Designing a minibinder against a Catellatospora DUF222 protein

The target is a DUF222 domain-containing protein from Catellatospora, and the sequence used here may be just one domain of it.

Target sequence: MYEPFTEEEWIILDDKLVELAEAMTSVLTRSDRLQRDGELGRRLGMVTSYDVLRRRCGWFVDLLAHASARAGADYPDLGRAVKMTRQGAKKRWPDLGRVREEGMDPNFVAAYREGMPQRFPARPLSS

The site is mostly helical, with some loop residues, and mixes hydrophobic and charged side chains. The binder is a 64-residue miniprotein that lays two helices against it.

Starting design: MSDDERAWRELDEAFDRAAERLYRAASQPSSVNWFEFFVVEFDGLRSDAIAILRRLEEEERRRR

A model of the two together, with the target as the first chain:
């Protein structure tokens, strides 16, 4: 299997993600959204920050899978890329035939944004 | 709206701008250096989060 990044490139990207999560957590801990103080609040902030990153990165994988399909990738290719079966890849991205034939919609990001179920935690209803 | 609600919205908007840049990069006919792309995007998102933090700190100072 061909790796997309070298081991050193992966380490650099991991460090950037940690730094990003720490900055996001600093913003979170100045708000009351976590409803906890001190070290526990910071740890919960890190949990939230990584959950947002996980969801956003999953969305990026979907965008890249569609771009790859337009360039000729098939379900076995995508399965190898994310370590799942051809059947698993077809279940995750059932629309790749349409994407190959029609290309990517200019409003594709907007369409995927609307399909994303959560972004950041909603504000509590109590004031 | 509250300061924390605005901060969360601004952070969410920063991620939306990054997604648009990803979409445009993925739509190019030429190959993309994805390592360099993601380094730039992660650094940019971090800088956006820090800018939000600094505005919250300045707003706290003005209330004194």
């Amino acid at each position: 299997m061909y790796e997309p990044f070298t081991e050193e490139e992966w380490i650099i990207l991991d460090d950037k993600l940690v730094e990003l999560a720490e900055a996001m957590t600093s913003v979170l801990t100045r708000s009351d959204r976590l409803q906890r103080d001190g070290e526990l609040g910071r740890r919960l902030g890190m949990v939230t920050s990584y959950d947002v990153l996980r969801r956003r990165c999953g969305w990026f994988v979907d965008l890249l899978a569609h771009a790859s399909a337009r360039a000729g990738a098939d379900y076995p290719d995508l399965g190898r890329a994310v370590k799942m079966t051809r059947q698993g890849a077809k279940k995750r991205w059932p629309d790749l035939g349409r994407v190959r034939e029609e290309g990517m919609d200019p409003n594709f990001v907007a369409a995927y944004r609307e399909g994303m179920p959560q972004r950041f935690p909603a504000r509590p209803l109590s004031s | 709206m509250s300061d924390d609600e605005r901060a969360w919205r601004e952070l969410d908007e920063a991620f939306d701008r990054a997604a648009e840049r990803l979409y445009r990069a993925a739509s190019q006919p030429s190959s993309v250096n994805w390592f360099e792309f993601f380094v730039v995007e992660f650094d940019g998102l971090r800088s956006d989060a820090i800018a939000i933090l600094r505005r919250l700190e300045e707003e706290e100072r003005r209330r004194r």

All structures and binding outcomes described here come from computation, and none has been measured. Substitutions always refer to the binder. Each variant is made from, and compared with, the working design, meaning the best design up to that point.

1. A18V+F42L outperforms the starting design in silico. On the binder's first helix, A18 has no consistent partner, whereas the larger valine reaches target F60. On the second helix, F42 lies against target L13, K16 and L17, and leucine keeps only K16. Nearby, binder F38 picks up target F5 and binder V39 picks up target K16. The gain may come from the new hydrophobic contact, a resettled second helix or both. Both substitutions enter the working design.

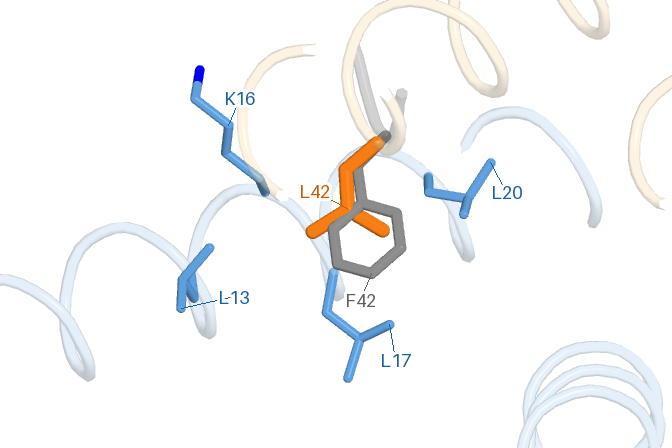
F42L is shown with the old side chain in gray, the new one in orange and target L13, K16, L17 and L20 in blue. Only one of the repeated predictions is pictured each time, with dashes for its possible hydrogen bonds; the description keeps to bonds found in a majority of the models.

2. D12L+E57S comes out far behind in the prediction. Binder D12 forms a salt bridge with target R56, which leucine cannot do, and L12 rests against target R119 instead. Binder position 57 trades packing against target R30 for a hydrogen bond to it, and the salt bridge from binder D4 to target R33 is lost. Removing two acids that face arginines is a plausible cause, though their shares cannot be separated.

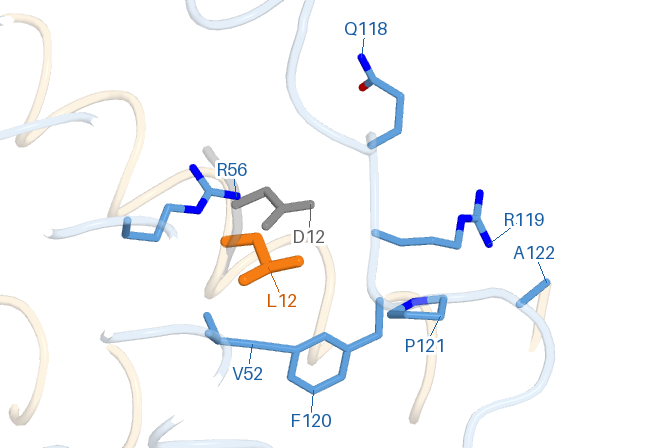
D12L is shown with target residues including R56, R119 and F120.

3. A19K+E57Q is predicted to destabilize the complex severely. Binder A19 nestles against target W59 and F60. Lysine keeps only F60 and brings a positive charge close to target R113, which loses its salt bridge with binder D16. Glutamine at binder position 57 only grazes target R30. Charge repulsion is a reasonable explanation, but the weakened contact with R30 may also count.

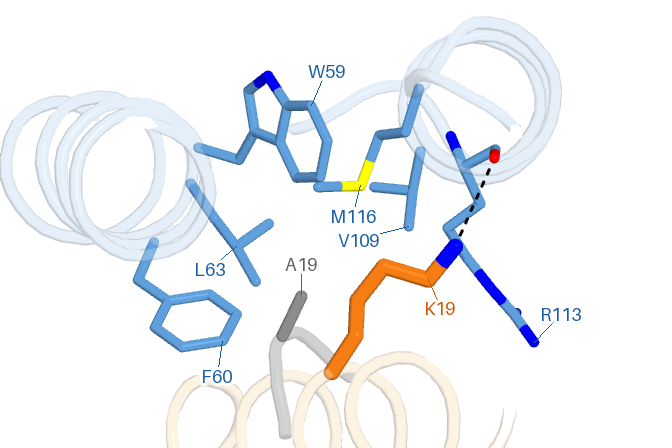
A19K is shown with target residues including W59, F60 and R113.

4. A7H+F15I underperforms the working design in silico. The ring of binder F15 spans target M24, L53 and R56, while the shorter, branched isoleucine reaches only R56. Histidine loses the faint contact that binder A7 has with target V27, and the bridge between binder D4 and target R33 also goes. Poorer filling of a hydrophobic pocket seems the likelier cause, although F15I is not tested alone.

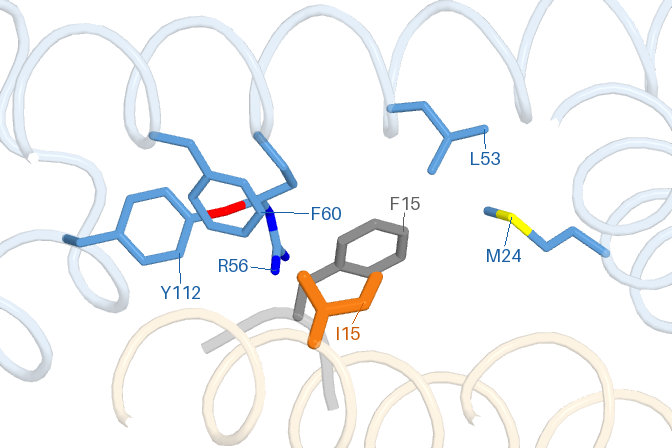
F15I is shown among target M24, L53, R56, F60 and Y112.

5. Y23F+E60D is predicted to be tolerated, with no clear gain, so the working design stands. Binder Y23 lies against target A67, M104, F108 and V109, and phenylalanine keeps the last three while exchanging A67 for L63. The shorter acid at binder position 60 still pairs with target R30. The tyrosine hydroxyl and the extra length of glutamate both appear dispensable.

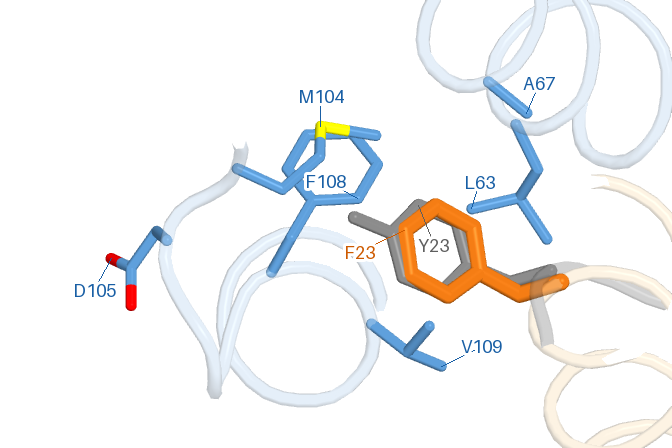
Y23F is shown with target residues including L63, A67, M104, F108 and V109.

6. E20V+L56A comes out level in the prediction and is not kept. Valine at binder position 20 touches target V109 as glutamate does. Binder L56 only brushes target V27 and R30, whereas alanine sits against R30 and makes a backbone hydrogen bond to it. Binder E57 meanwhile stops packing against that arginine, so the small changes may cancel.

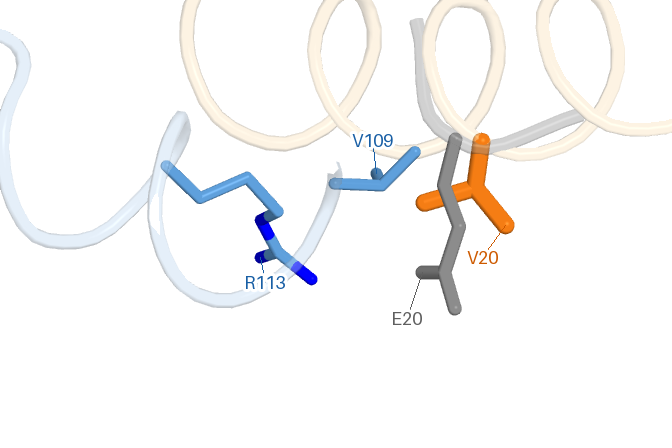
E20V is shown beside target V109 and R113.

7. D12S+Y23K is far inferior by the score. The prediction cannot place the binder reliably, so there are no new contacts to interpret. In the working design, binder D12 pairs with target R56, and binder Y23 covers the hydrophobic patch around target F108 and V109. Removing the acid and putting a charge in place of the ring could undermine two attachment points at once.

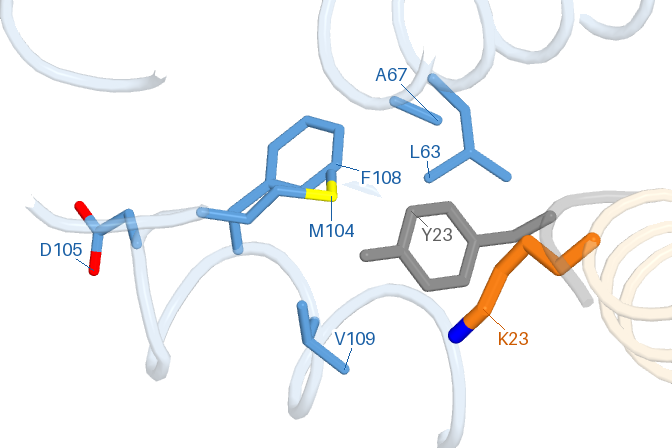
The site of Y23K is shown with target L63, A67, M104, D105, F108 and V109.

8. A19Y+Y23W performs about as well as the working design in silico and is not adopted. Tyrosine at binder position 19 keeps target W59 and F60 and adds L63, V109, Y112 and M116. Binder W23 gains target L63 but gives up A67 and F108, and binder D16 loses its bridge to target R113. The added packing may offset these losses. Position 19 can evidently hold a large neutral side chain, so bulk alone is unlikely to explain variant 3.

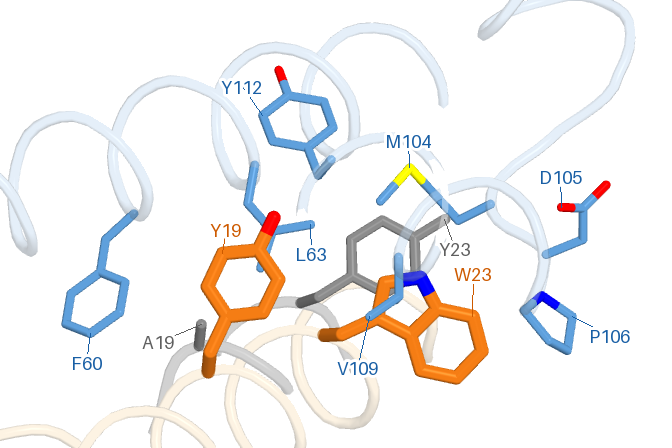
A19Y+Y23W is shown with target residues including F60, L63, M104, V109 and Y112.

9. A19R+I50L is predicted to be damaging. The arginine lies against target W59 and Y112, but leaves F60 and carries its charge close to target R56. Binder D16 loses its salt bridges to both target R56 and R113. Leucine at binder position 50 merely firms up a marginal contact with target A23. Together with variant 3, this suggests that positive charge at position 19 suits the surrounding arginines poorly.

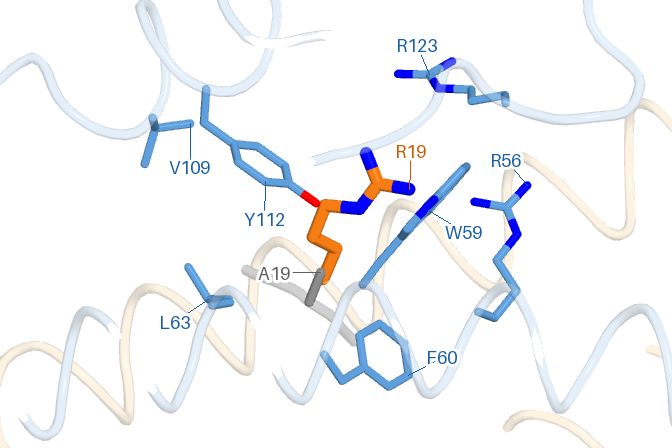
A19R is shown with target residues including R56, W59, F60 and Y112.

10. With R46A+L56D the prediction is essentially unchanged, and neither substitution is kept. Binder R46 lies along target E19 and L20, and alanine retains only L20. Aspartate at binder position 56 makes a backbone hydrogen bond to target R30, which the leucine scarcely reaches. Neither original side chain seems essential to the interface.

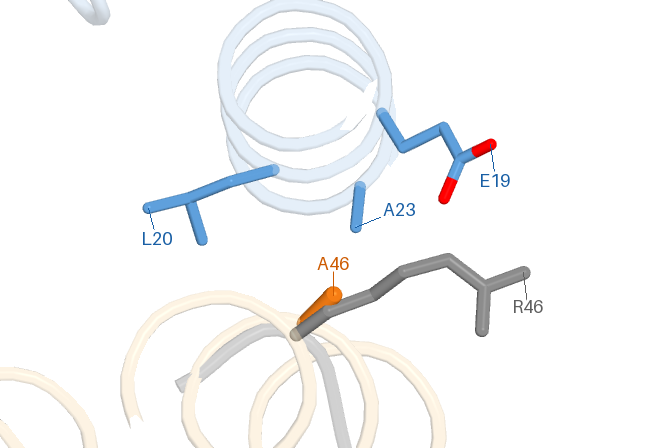
R46A is shown beside target E19, L20 and A23.

11. W8S+D43R is predicted to be tolerated, without improving on the working design. Binder W8 contacts target L28, T48 and V52, whereas serine touches only F120. Arginine at binder position 43 still lies against target K16, but replaces a salt bridge with neighboring positive charges. Binder L42 gains target L17 and binder L53 gains target V27, yet the contacts do not really explain why such drastic changes cost so little.

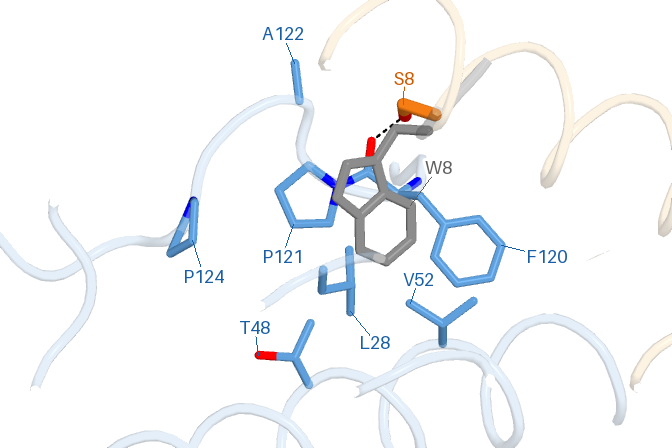
W8S is shown with target residues including L28, T48, V52 and F120.

12. D43N+L45F underperforms by a wide margin in silico. Asparagine turns the salt bridge with target K16 into a hydrogen bond. Binder L45 contacts target L20, and phenylalanine extends to target M24 as well. Since variant 11 loses the same salt bridge without evident harm, suspicion falls on the ring, which may be too bulky here despite its added contact. No variant tests it alone.

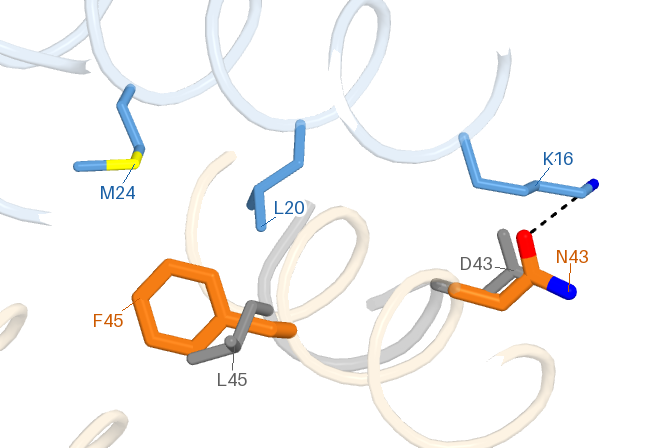
D43N+L45F is shown with target K16, L20 and M24.

13. V18M+F38M is about equal to the working design by the score and is not carried forward. Methionine at binder position 18 preserves the contact with target F60. At binder position 38 it gives up the ring's contact with target F5 and only skims L13, while binder E5 gains a salt bridge to target R123. Both positions appear to accept another hydrophobic side chain.

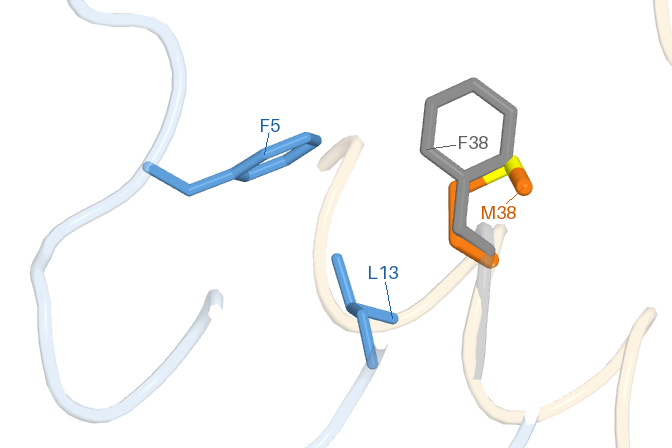
F38M is shown beside target F5 and L13.

14. D43E+L56A comes out neither ahead nor behind in the prediction, leaving the working design in place. Glutamate keeps the salt bridge with target K16 and avoids the aspartate's close approach to the acidic target E19. Binder A56 meets target R30 as in variant 6. The better charge arrangement brings no visible benefit, consistent with charge at binder position 43 mattering little.

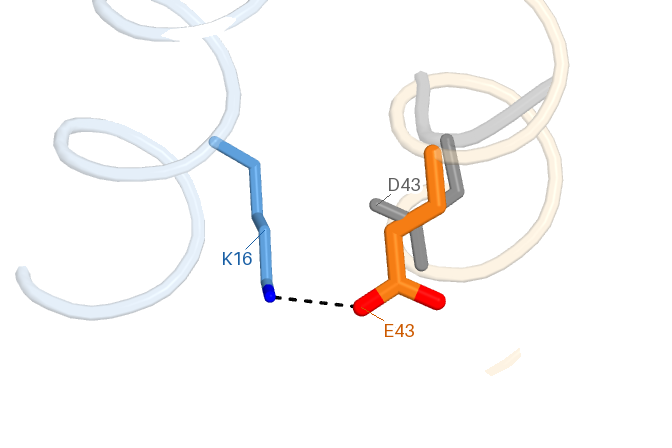
D43E is shown beside target K16.

15. A26K+V39I is predicted to be highly damaging. Binder A26 is barely within reach of target L64 and A67, and lysine presses against both. Isoleucine at binder position 39 keeps target K16 and adds L13. Both side chains gain contacts, so lost packing at these positions is not the explanation. A charge against nonpolar residues, or crowding by either larger side chain, may be responsible.

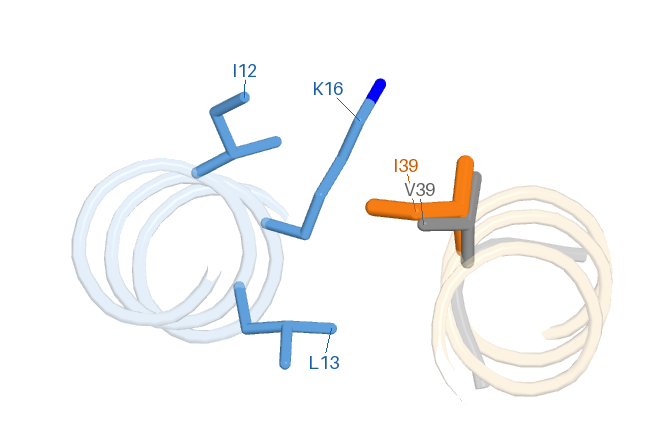
V39I is shown with target I12, L13 and K16.

16. S31P+V32I makes no appreciable difference in silico and is not kept. Both positions lie in the loop between the binder's helices, and neither has a lasting contact with the target before or after. Proline restricts the backbone and isoleucine adds bulk, but apparently neither effect matters to the interface.

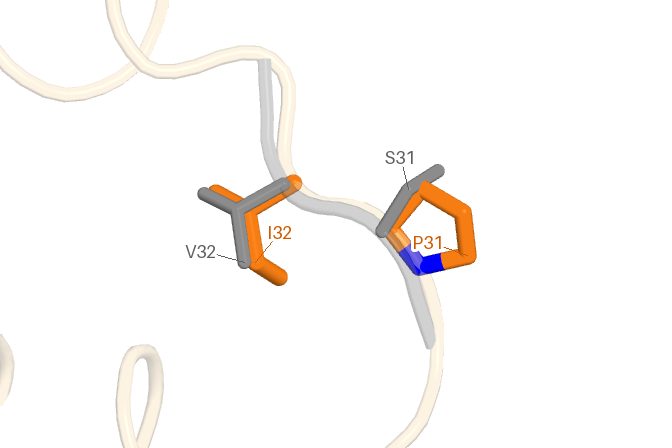
S31P+V32I is shown with no target residue near enough to be drawn.

17. L56V+E60D roughly ties with the working design in the prediction and does not replace it. Valine settles against target R30, which the leucine only brushes, while binder E57 loses its packing there. Binder D60 maintains the salt bridge to the same arginine, as in variant 5, so either acid seems to serve.

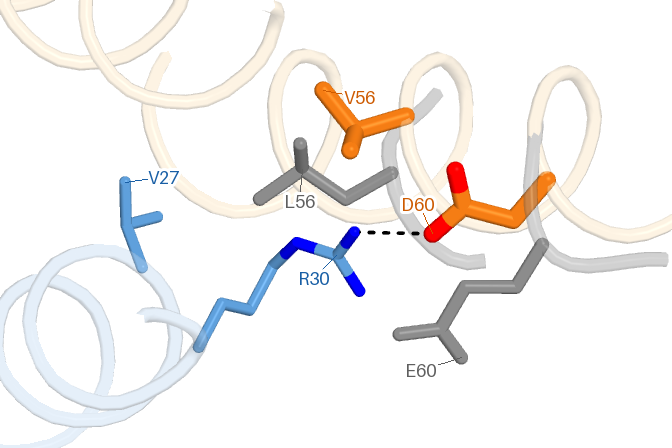
L56V+E60D is shown beside target V27 and R30.

18. A7I+A19G comes out ahead in the prediction. Isoleucine turns the glancing contact of binder A7 with target V27 into real hydrophobic packing. Glycine at binder position 19 makes only light contact with target W59, F60, L63 and V109, but binder F15 now reaches target F60. Removing the methyl group may let the first helix sit closer, or the isoleucine may supply the gain. Both substitutions are kept.

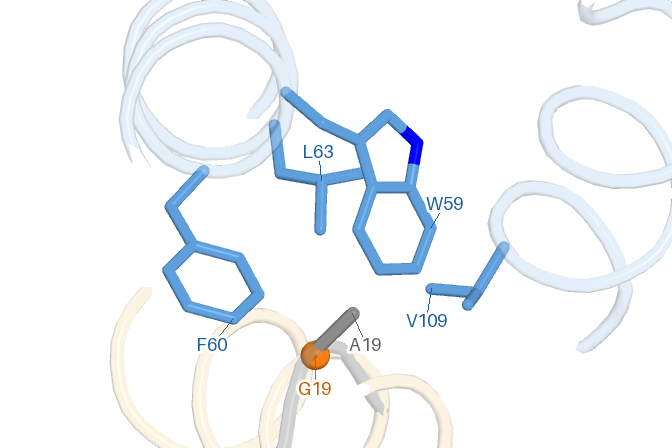
A19G is shown with target W59, F60, L63 and V109.

The best design overall is variant 18, which carries A7I+A18V+A19G+F42L. It far outperforms the starting design in silico, and its interface is predicted with confidence.

Final design: MSDDERIWRELDEAFDRVGERLYRAASQPSSVNWFEFFVVELDGLRSDAIAILRRLEEEERRRR

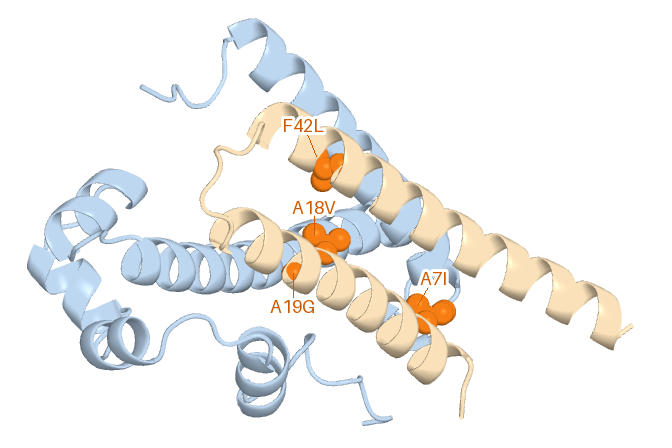
The whole final complex is shown with the target in pale blue, the binder in pale orange and the side chains that differ from the start as orange spheres.

The predictions favor a binder with a hydrophobic face bordered by acids. On the first helix, binder F15 fills the space among target M24, L53, R56 and F60, and an aromatic ring at position 23 covers the patch around target V109, with tyrosine, phenylalanine and tryptophan all accepted. The best design also places I7 against target V27, V18 against target F60, and glycine at position 19. On the second helix, binder L42 and L45 meet target K16 and L20. Binder L11, L22, W34, F35, A49, I52 and L53 add modelled packing, but are never varied.

The binder's acids face the target's arginines: D4 meets R33, D12 meets R56, D16 meets R56, R113 and R119, and E57 and E60 meet R30. Keeping D12 and E57 is the cautious choice, since every variant that replaces either falls far behind, though always alongside another substitution. Binder positions 8, 20, 38, 43, 46 and 56 and loop positions 31 and 32 appear more forgiving.

The predictions disfavor variants with positive charge at binder positions 19, 23 or 26, a smaller side chain at 15, or a bulky ring at 45, each an inference from paired substitutions. Added contacts alone do not improve the predicted outcome, which appears to depend on side chains suiting the local space and charge.